# Fitting a helical minibinder to a Vibrio response regulator

The starting design is an 87-residue minibinder that rests three of its four helices against a two-component response regulator from Vibrio.

Target sequence: MKKFNILVFDDHPLVGVAIKATLSLMSCVDSISSVYSFRSALDVIKNKNINFVILDINLSDGDGYDFYRRIKSHGYQGKVLFYSAEESSLYSKLAFKSGADGYVCKSEHQEILRDAVEGISNGYTFFKFKSDKSGYENEEQVTLSNREAMVMSHLLNGKTNKDIGQLLKISDKTVSTYKKRLFDKYSVNNLVELIKVVNV

Starting binder: MNRELLRRAKAKFRTASDPEARLEALMEIVGLYLLEMMETGGDPAVRRVYERYAARLERMLASGDASSEELERLFASFQADVRRAEQ

Computed backbone of the complex, before any changes:
């Protein structure tokens, strides 16, 4: 059974402690560390075996996306979940485009945070999107596997099936299979529709 | 589950013998209330109570100065102030 050493980076200490408490009973969690600054977060990542980061977007030292890019450039290969007060689906789409594994809003029920951590620990991703099927507009959480999320990110960056296959070391046929799964999960029929749903 | 997490945090506070563990438990209690407020929205008066106590606990964490007696008084006043604000 895979267990995760989780780093929580939120510059509000009590929020970090509460997140730690919310997640501490989960079977997929081995350890949880809370940090409150870029320097402390980088130190813990360098000195501990962290394989899952929960990250606020709005940090007093800067932008959570900038922190994510920095740890990736220094070789971090673990999971990343954004957990933020920002409710807009735009932030979920930006997290997705950045290569993160998920986005959860702090305004959602605390069970949603646990569901996201559980899903991501099992190889899924966790993102919001808008759907207007049946004449209603609503936001639903879409769960993607890591492969599905990587394919989605490359599609949004204009990569062809061939390019994606080379980047991920999979066949064009396998890329098409992932694309079909994405279309099904977002309730769309083609790439243009997918881009429209995700980019709004 | 949120009720269970709160029950466990309160039990930790009651049973911990060292002030650092008691501070951590009290931070957990107030932090769980803060997260619930973010989830549901809430009364501004109740929000001010949570924020006031959060600021106090953050200062105690930063200074490292906390006695069990001070933490007991703080927990009791937190509970009283929350009840008062909810009326």
């Amino acid at each position: 059974m895979k267990k995760f050493n989780i780093l929580v980076f939120d510059d509000h200490p009590l929020v970090g402690v509460a997140i730690k408490a919310t997640l501490s009973l989960m079977s997929c969690v081995d350890s949880i560390s809370s940090v409150y600054s870029f320097r402390s977060a980088l130190d813990v990542i360098k000195n501990k075996n962290i394989n899952f980061v929960i990250l606020d977007i709005n940090l007093s030292d800067g932008d959570g996306y900038d922190f994510y890019r920095r740890i990736k450039s220094h070789g971090y290969q673990g999971k990343v979940l954004f957990y933020s007060a920002e409710e807009s689906s735009l932030y979920s789409k930006l997290a997705f485009k950045s290569g993160a594994d998920g986005y959860v809003c702090k305004s959602e029920h605390q069970e949603i945070l646990r569901d996201a951590v559980e899903g991501i620990s099992n190889g899924y991703t966790f993102f919001k999107f808008k759907s207007d099927k049946s004449g209603y507009e609503n936001e639903e959480q879409v769960t993607l596997s890591n492969r599905e999320a990587m394919v989605m990110s490359h599609l949004l960056n204009g990569k062809t099936n061939k390019d994606i296959g080379q980047l991920l070391k999979i066949s064009d046929k396998t890329v098409s299979t992932y694309k079909k799964r994405l279309f099904d999960k977002y309730s769309v029929n083609n790439l243009v529709e997918l881009i429209k749903v995700v980019n709004v | 589950m949120n009720r269970e997490l709160l029950r466990r945090a309160k039990a930790k506070f009651r049973t911990a013998s060292d002030p650092e563990a008691r501070l951590e438990a009290l931070m957990e209690i107030v932090g769980l209330y803060l997260l619930e407020m973010m989830e549901t929205g809430g009364d501004p008066a109740v929000r001010r109570v949570y924020e006031r106590y959060a600021a106090r606990l953050e200062r105690m964490l930063a200074s490292g100065d906390a006695s069990s007696e001070e933490l007991e008084r703080l927990f009791a006043s937190f509970q009283a102030d929350v009840r008062r604000a909810e009326q």

The binder's second helix lies across a hydrophobic patch formed by target L14, V17, A18 and A21, and reaches the target loop from K106 to H109. Its first helix meets target A21, T22 and L25, while its third covers target P13 and L14. All structures and outcomes here are computed predictions, untested by experiment. Each mutant is made from the best design so far, the incumbent, and compared with it.

## The hydrophobic patch and its borders

Do you think E58L pushes the binder's predicted affinity up or down? Down. Binder E58, in helix 3, lies against target P13 and L14, whereas the leucine mutant has no reliable placement. Those neighbors are nonpolar, so the contacts alone do not explain the loss.

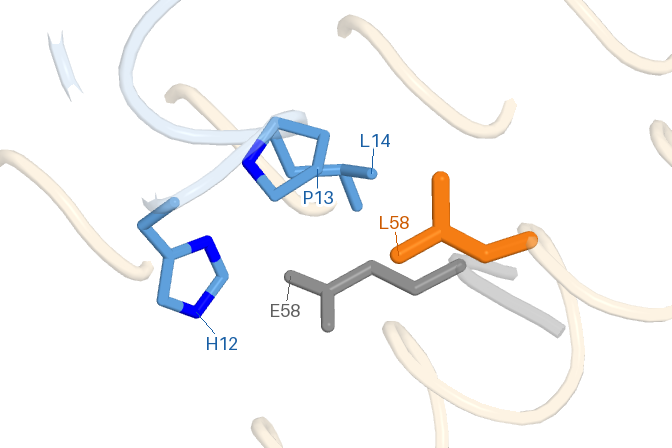
E58L beside target H12, P13 and L14, with the old side chain gray, the new one orange and target residues blue. The close-ups each come from a single predicted structure, whose polar contacts are dashed; only those that persist from model to model count as bonds in the text.

Might G31L be expected to bind more poorly? Yes, far poorer binding is expected. Binder G31, in helix 2, only grazes target L14 and A18, and with leucine the docking becomes uncertain. Having no side chain probably lets glycine bring the helix close.

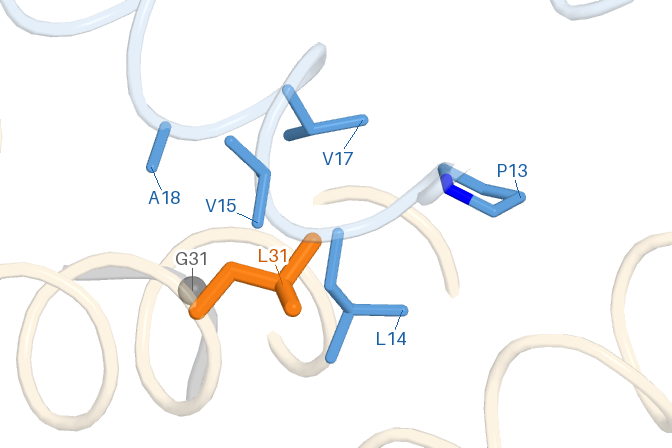
G31L laid onto the earlier design's pose, near target L14, V17 and A18.

Does N2Q reduce the predicted affinity? No, it stays about the same. Binder N2, in the opening loop, has no consistent partner. The longer glutamine reaches target Q110, apparently to little benefit, and is not kept.

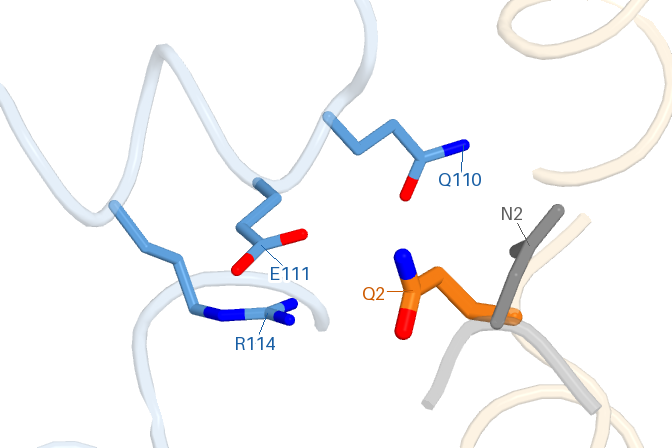
N2Q with target Q110, E111 and R114.

Is modelled binding diminished in the L34K mutant? Yes, diminished. Binder L34, in helix 2, rests on target L14, and the lysine mutant finds no dependable fit. Placing a charge against this greasy surface is probably costly.

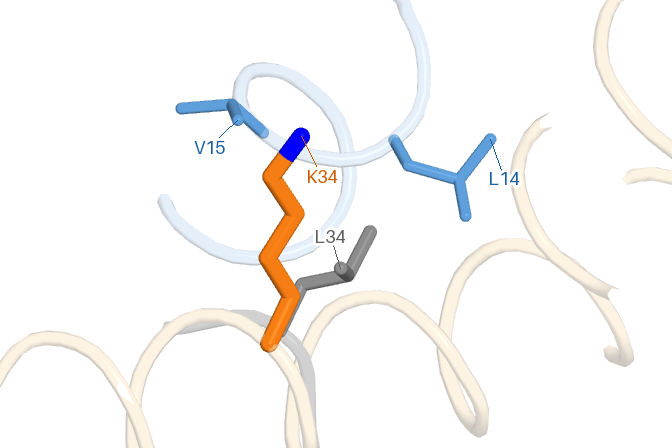
L34K with target L14 and V15.

## The flanking helices and the target's loop

Would you expect R8S to move affinity up or down? Down, by prediction. Binder R8, in helix 1, leans on target L25, while the serine mutant cannot be placed with confidence. Serine lacks both arginine's reach and its charge, and either could matter.

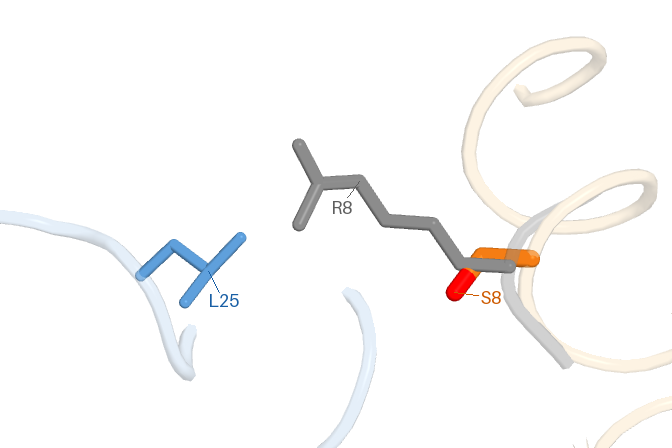
R8S with target L25.

Might M37E/M38V/E58D/A80E bind more poorly? Yes, much poorer binding is expected, with no clear docking. In the incumbent, M38 meets target K106 and E58 meets target P13 and L14, while binder M37 and A80 make no lasting contact. Shortening the contacting side chains is a plausible cause, but no mutation can be blamed individually.

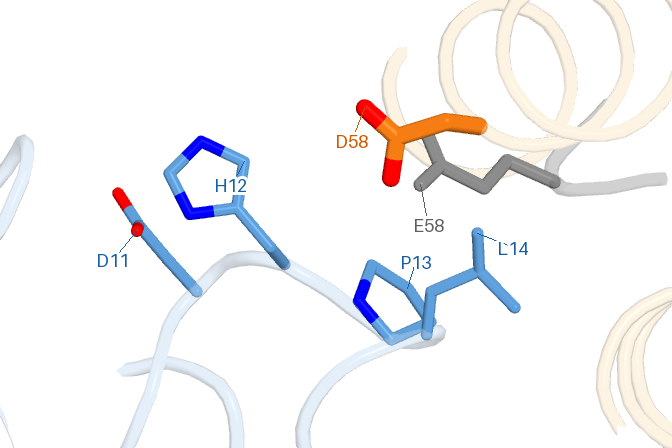
E58D with target D11, H12, P13 and L14.

Does L5M reduce the computed affinity? Yes, it reduces it. Binder L5, in helix 1, sits against target A21 and T22, and methionine leaves the complex poorly defined. Its longer, more flexible chain may be awkward to accommodate here.

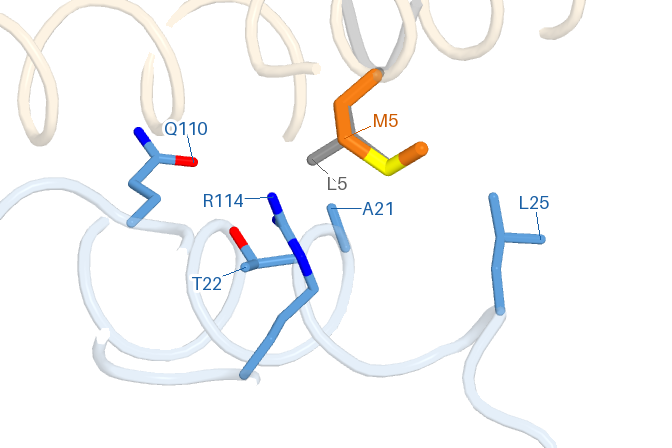
L5M with target A21, T22 and L25.

Is predicted binding diminished in M38I/R56Q/A66P/E86D? Yes, greatly, and no trustworthy pose emerges. Of the binder residues replaced, only M38 steadily touches the target, at K106. Isoleucine, like valine, branches near the backbone and may fit badly there, though the loop proline or the other mutations could be responsible.

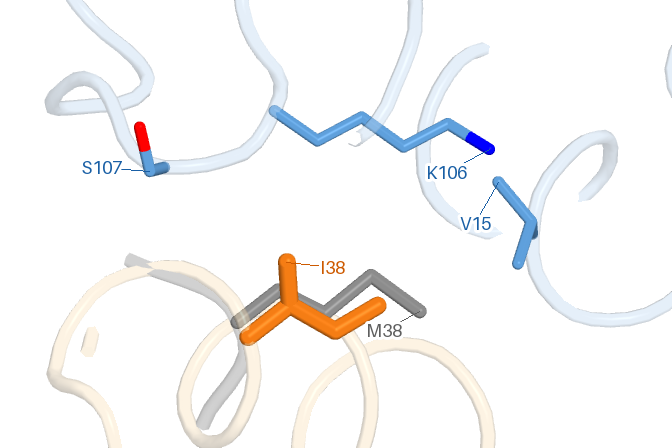
M38I with target V15, K106 and S107.

## Along the second helix

What is your guess for L35F: does modelled affinity go up or down? Sharply down. Binder L35 presses against target A18, and the phenylalanine mutant has no settled position. A rigid aromatic ring is probably too bulky where the helices approach so closely.

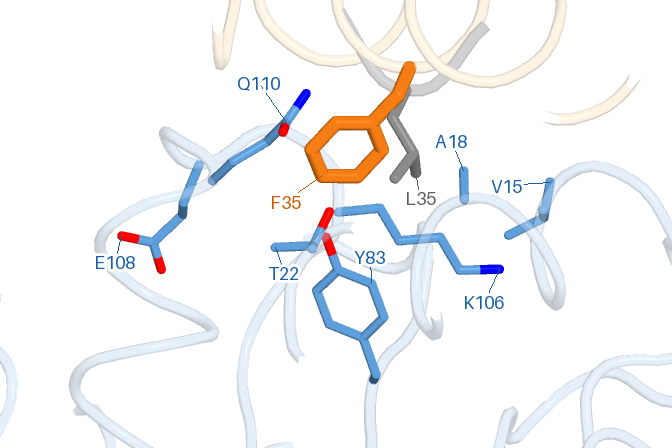
L35F laid onto the earlier design's pose, near target A18, Y83 and Q110.

Might L32V be expected to bind more poorly? Yes, far more poorly. Binder L32 also contacts target A18, and valine leaves the docking in doubt. Valine is shorter and less comfortable in a helix, which suggests that hydrophobicity alone is not enough.

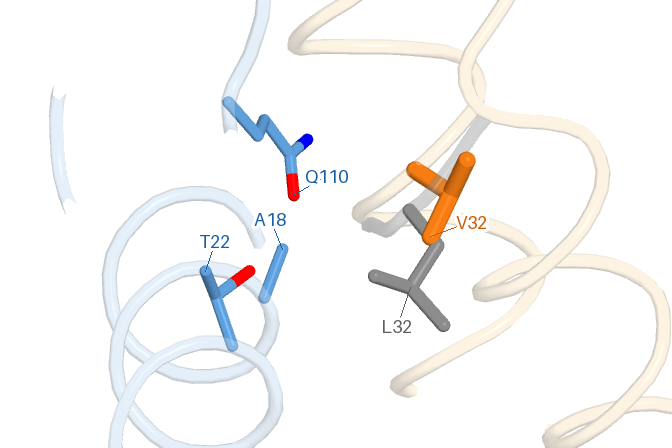
L32V with target A18, T22 and Q110.

Does E39M lower the predicted affinity? Yes, it does. Binder E39 lies along target S107, E108 and H109 and hydrogen bonds to the histidine. The mutant lacks a convincing pose, perhaps because methionine cannot replace that polar interaction.

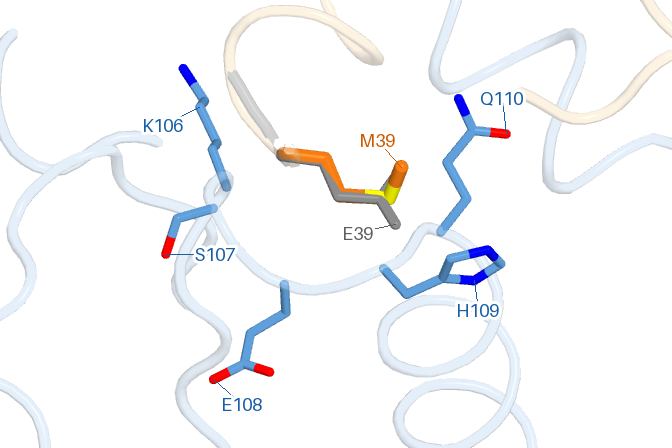
E39M with target S107, E108 and H109.

## Around target H12 and L14

Is computed binding diminished in the A54S mutant? No, it is enhanced, and this mutant becomes the incumbent. Binder A54, in helix 3, only brushes target L14, but serine hydrogen bonds to target H12. Adding a polar partner with so little bulk seems to outweigh binder E58 losing its contact with target L14.

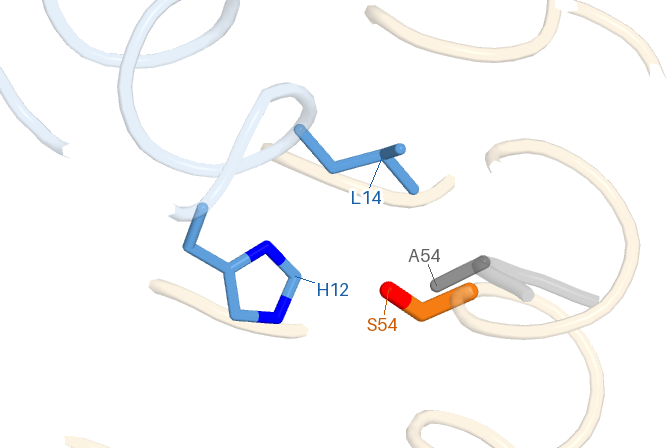
A54S with target H12 and L14.

Which way would you say L34I moves the predicted affinity? Up, and it joins A54S in the incumbent. With that serine present, binder L34 merely skims target H12, whereas isoleucine settles against target L14. Together with the lysine result, this suggests that the position needs a hydrophobic side chain of a particular shape.

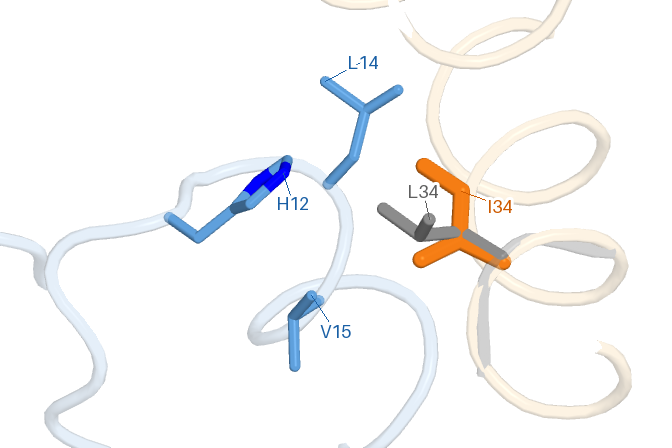
L34I with target H12, L14 and V15.

## The rim of the interface

Might R8E bind the target more poorly? Yes, far poorer binding is expected. Binder R8 touches target L25, but glutamate keeps no regular contact. Since serine also does worse, arginine's length, positive charge or both appear useful.

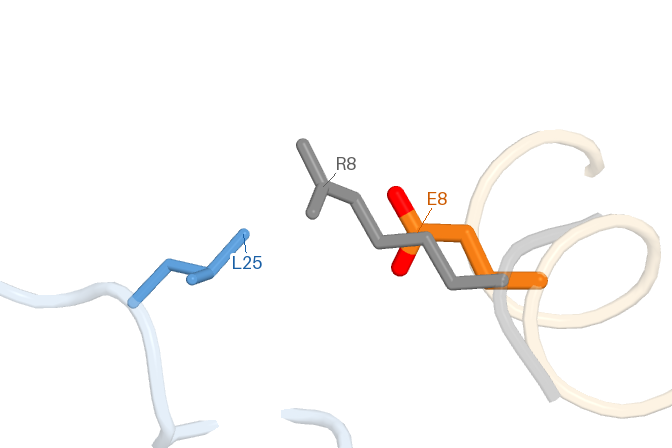
R8E with target L25.

Does E28R reduce the modelled affinity? Yes, severely. Binder E28, in helix 2, lies over target V17 and A21, and the arginine mutant cannot be docked reliably. Extra bulk or the reversed charge may be at fault, but these nonpolar contacts do not tell us which.

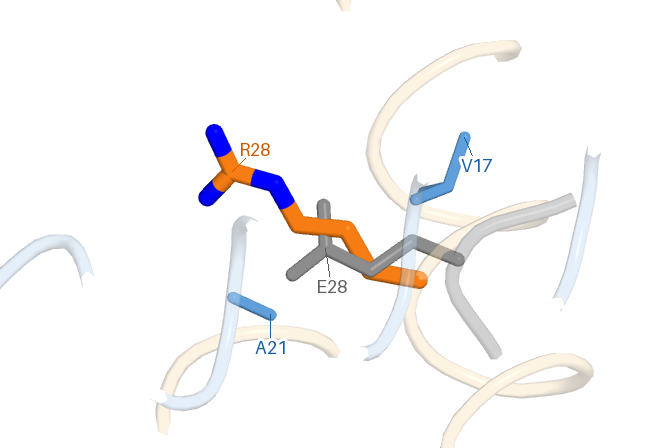
E28R with target V17 and A21.

Is predicted binding diminished in N2D/M38Y/G42A/Q79E? No, it is enhanced, and all four mutations enter the incumbent. Binder N2 hardly reaches target Q110, while aspartate forms a salt bridge with target R114. Binder Y38 keeps methionine's contact with target K106 and extends to target A85. Binder positions 42 and 79 have no stable partner before or after. The charge pair and the broad ring are likely contributors, though neither is tested alone.

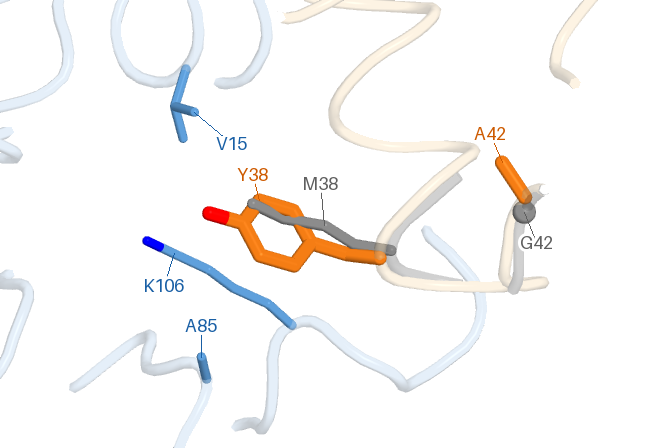
M38Y and G42A with target V15, A85 and K106.

In your view, does A55D send computed affinity up or down? Neither direction, it seems, so the incumbent stays. Although this helix 3 position adjoins binder S54, neither alanine nor aspartate engages the target consistently.

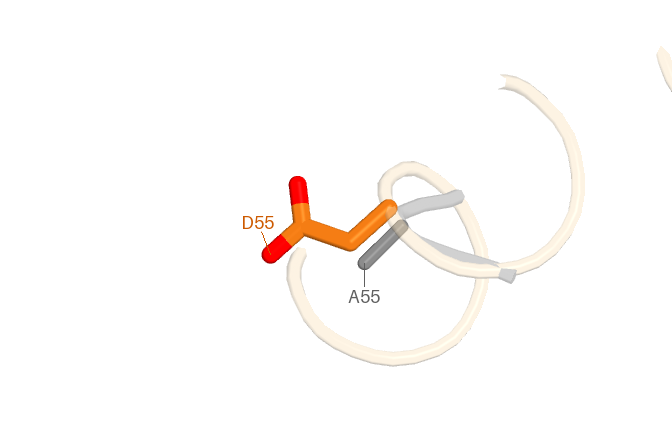
A55D, with no target residue close enough to be drawn.

Might L5A be expected to bind more poorly? No, binding should be similar, and the incumbent keeps its leucine. Alanine retains only a light touch on target A21 and T22, but binder R8 gains a hydrogen bond to the backbone of target A21. That bond may offset the lost packing.

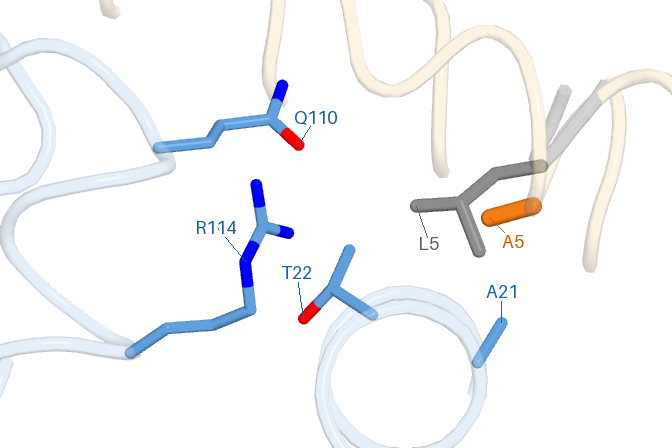
L5A with target A21, T22, Q110 and R114.

## The whole interface

The best design overall carries N2D/L34I/M38Y/G42A/A54S/Q79E. It is predicted to bind far better than the starting design, with a confidently modelled interface.

Final binder: MDRELLRRAKAKFRTASDPEARLEALMEIVGLYILEMYETGADPAVRRVYERYSARLERMLASGDASSEELERLFASFEADVRRAEQ

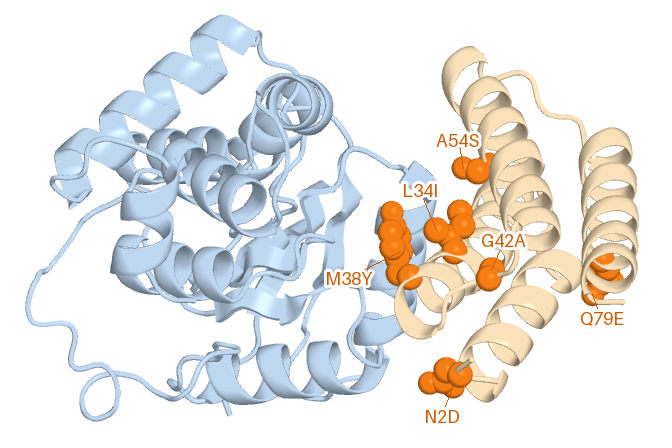
The final complex, with the target pale blue, the binder pale orange and side chains that differ from the start as orange spheres.

The predictions favor a closely fitted hydrophobic center over target P13, L14 and A18, supplied by binder M27, V30, L32, I34, L35, L57 and L61. They favor keeping glycine at binder position 31 and leucine at 32 and 35, with isoleucine at 34. Added bulk at 31 or 35, valine at 32 and lysine at 34 are best avoided.

Around that center, they favor a small hydrogen-bonding serine at binder position 54 for target H12, along with the binder's original R8, E28, E39 and E58. Charge reversal at 8 or 28 is especially costly to predicted binding, and the hydrophobic replacements tried at 39 and 58 also hurt. Binder position 5 tolerates alanine, while methionine is disfavored. An acidic residue at binder position 2 for target R114 and a tyrosine at 38 for target A85 and K106 look useful, though their support comes only from a combined mutant.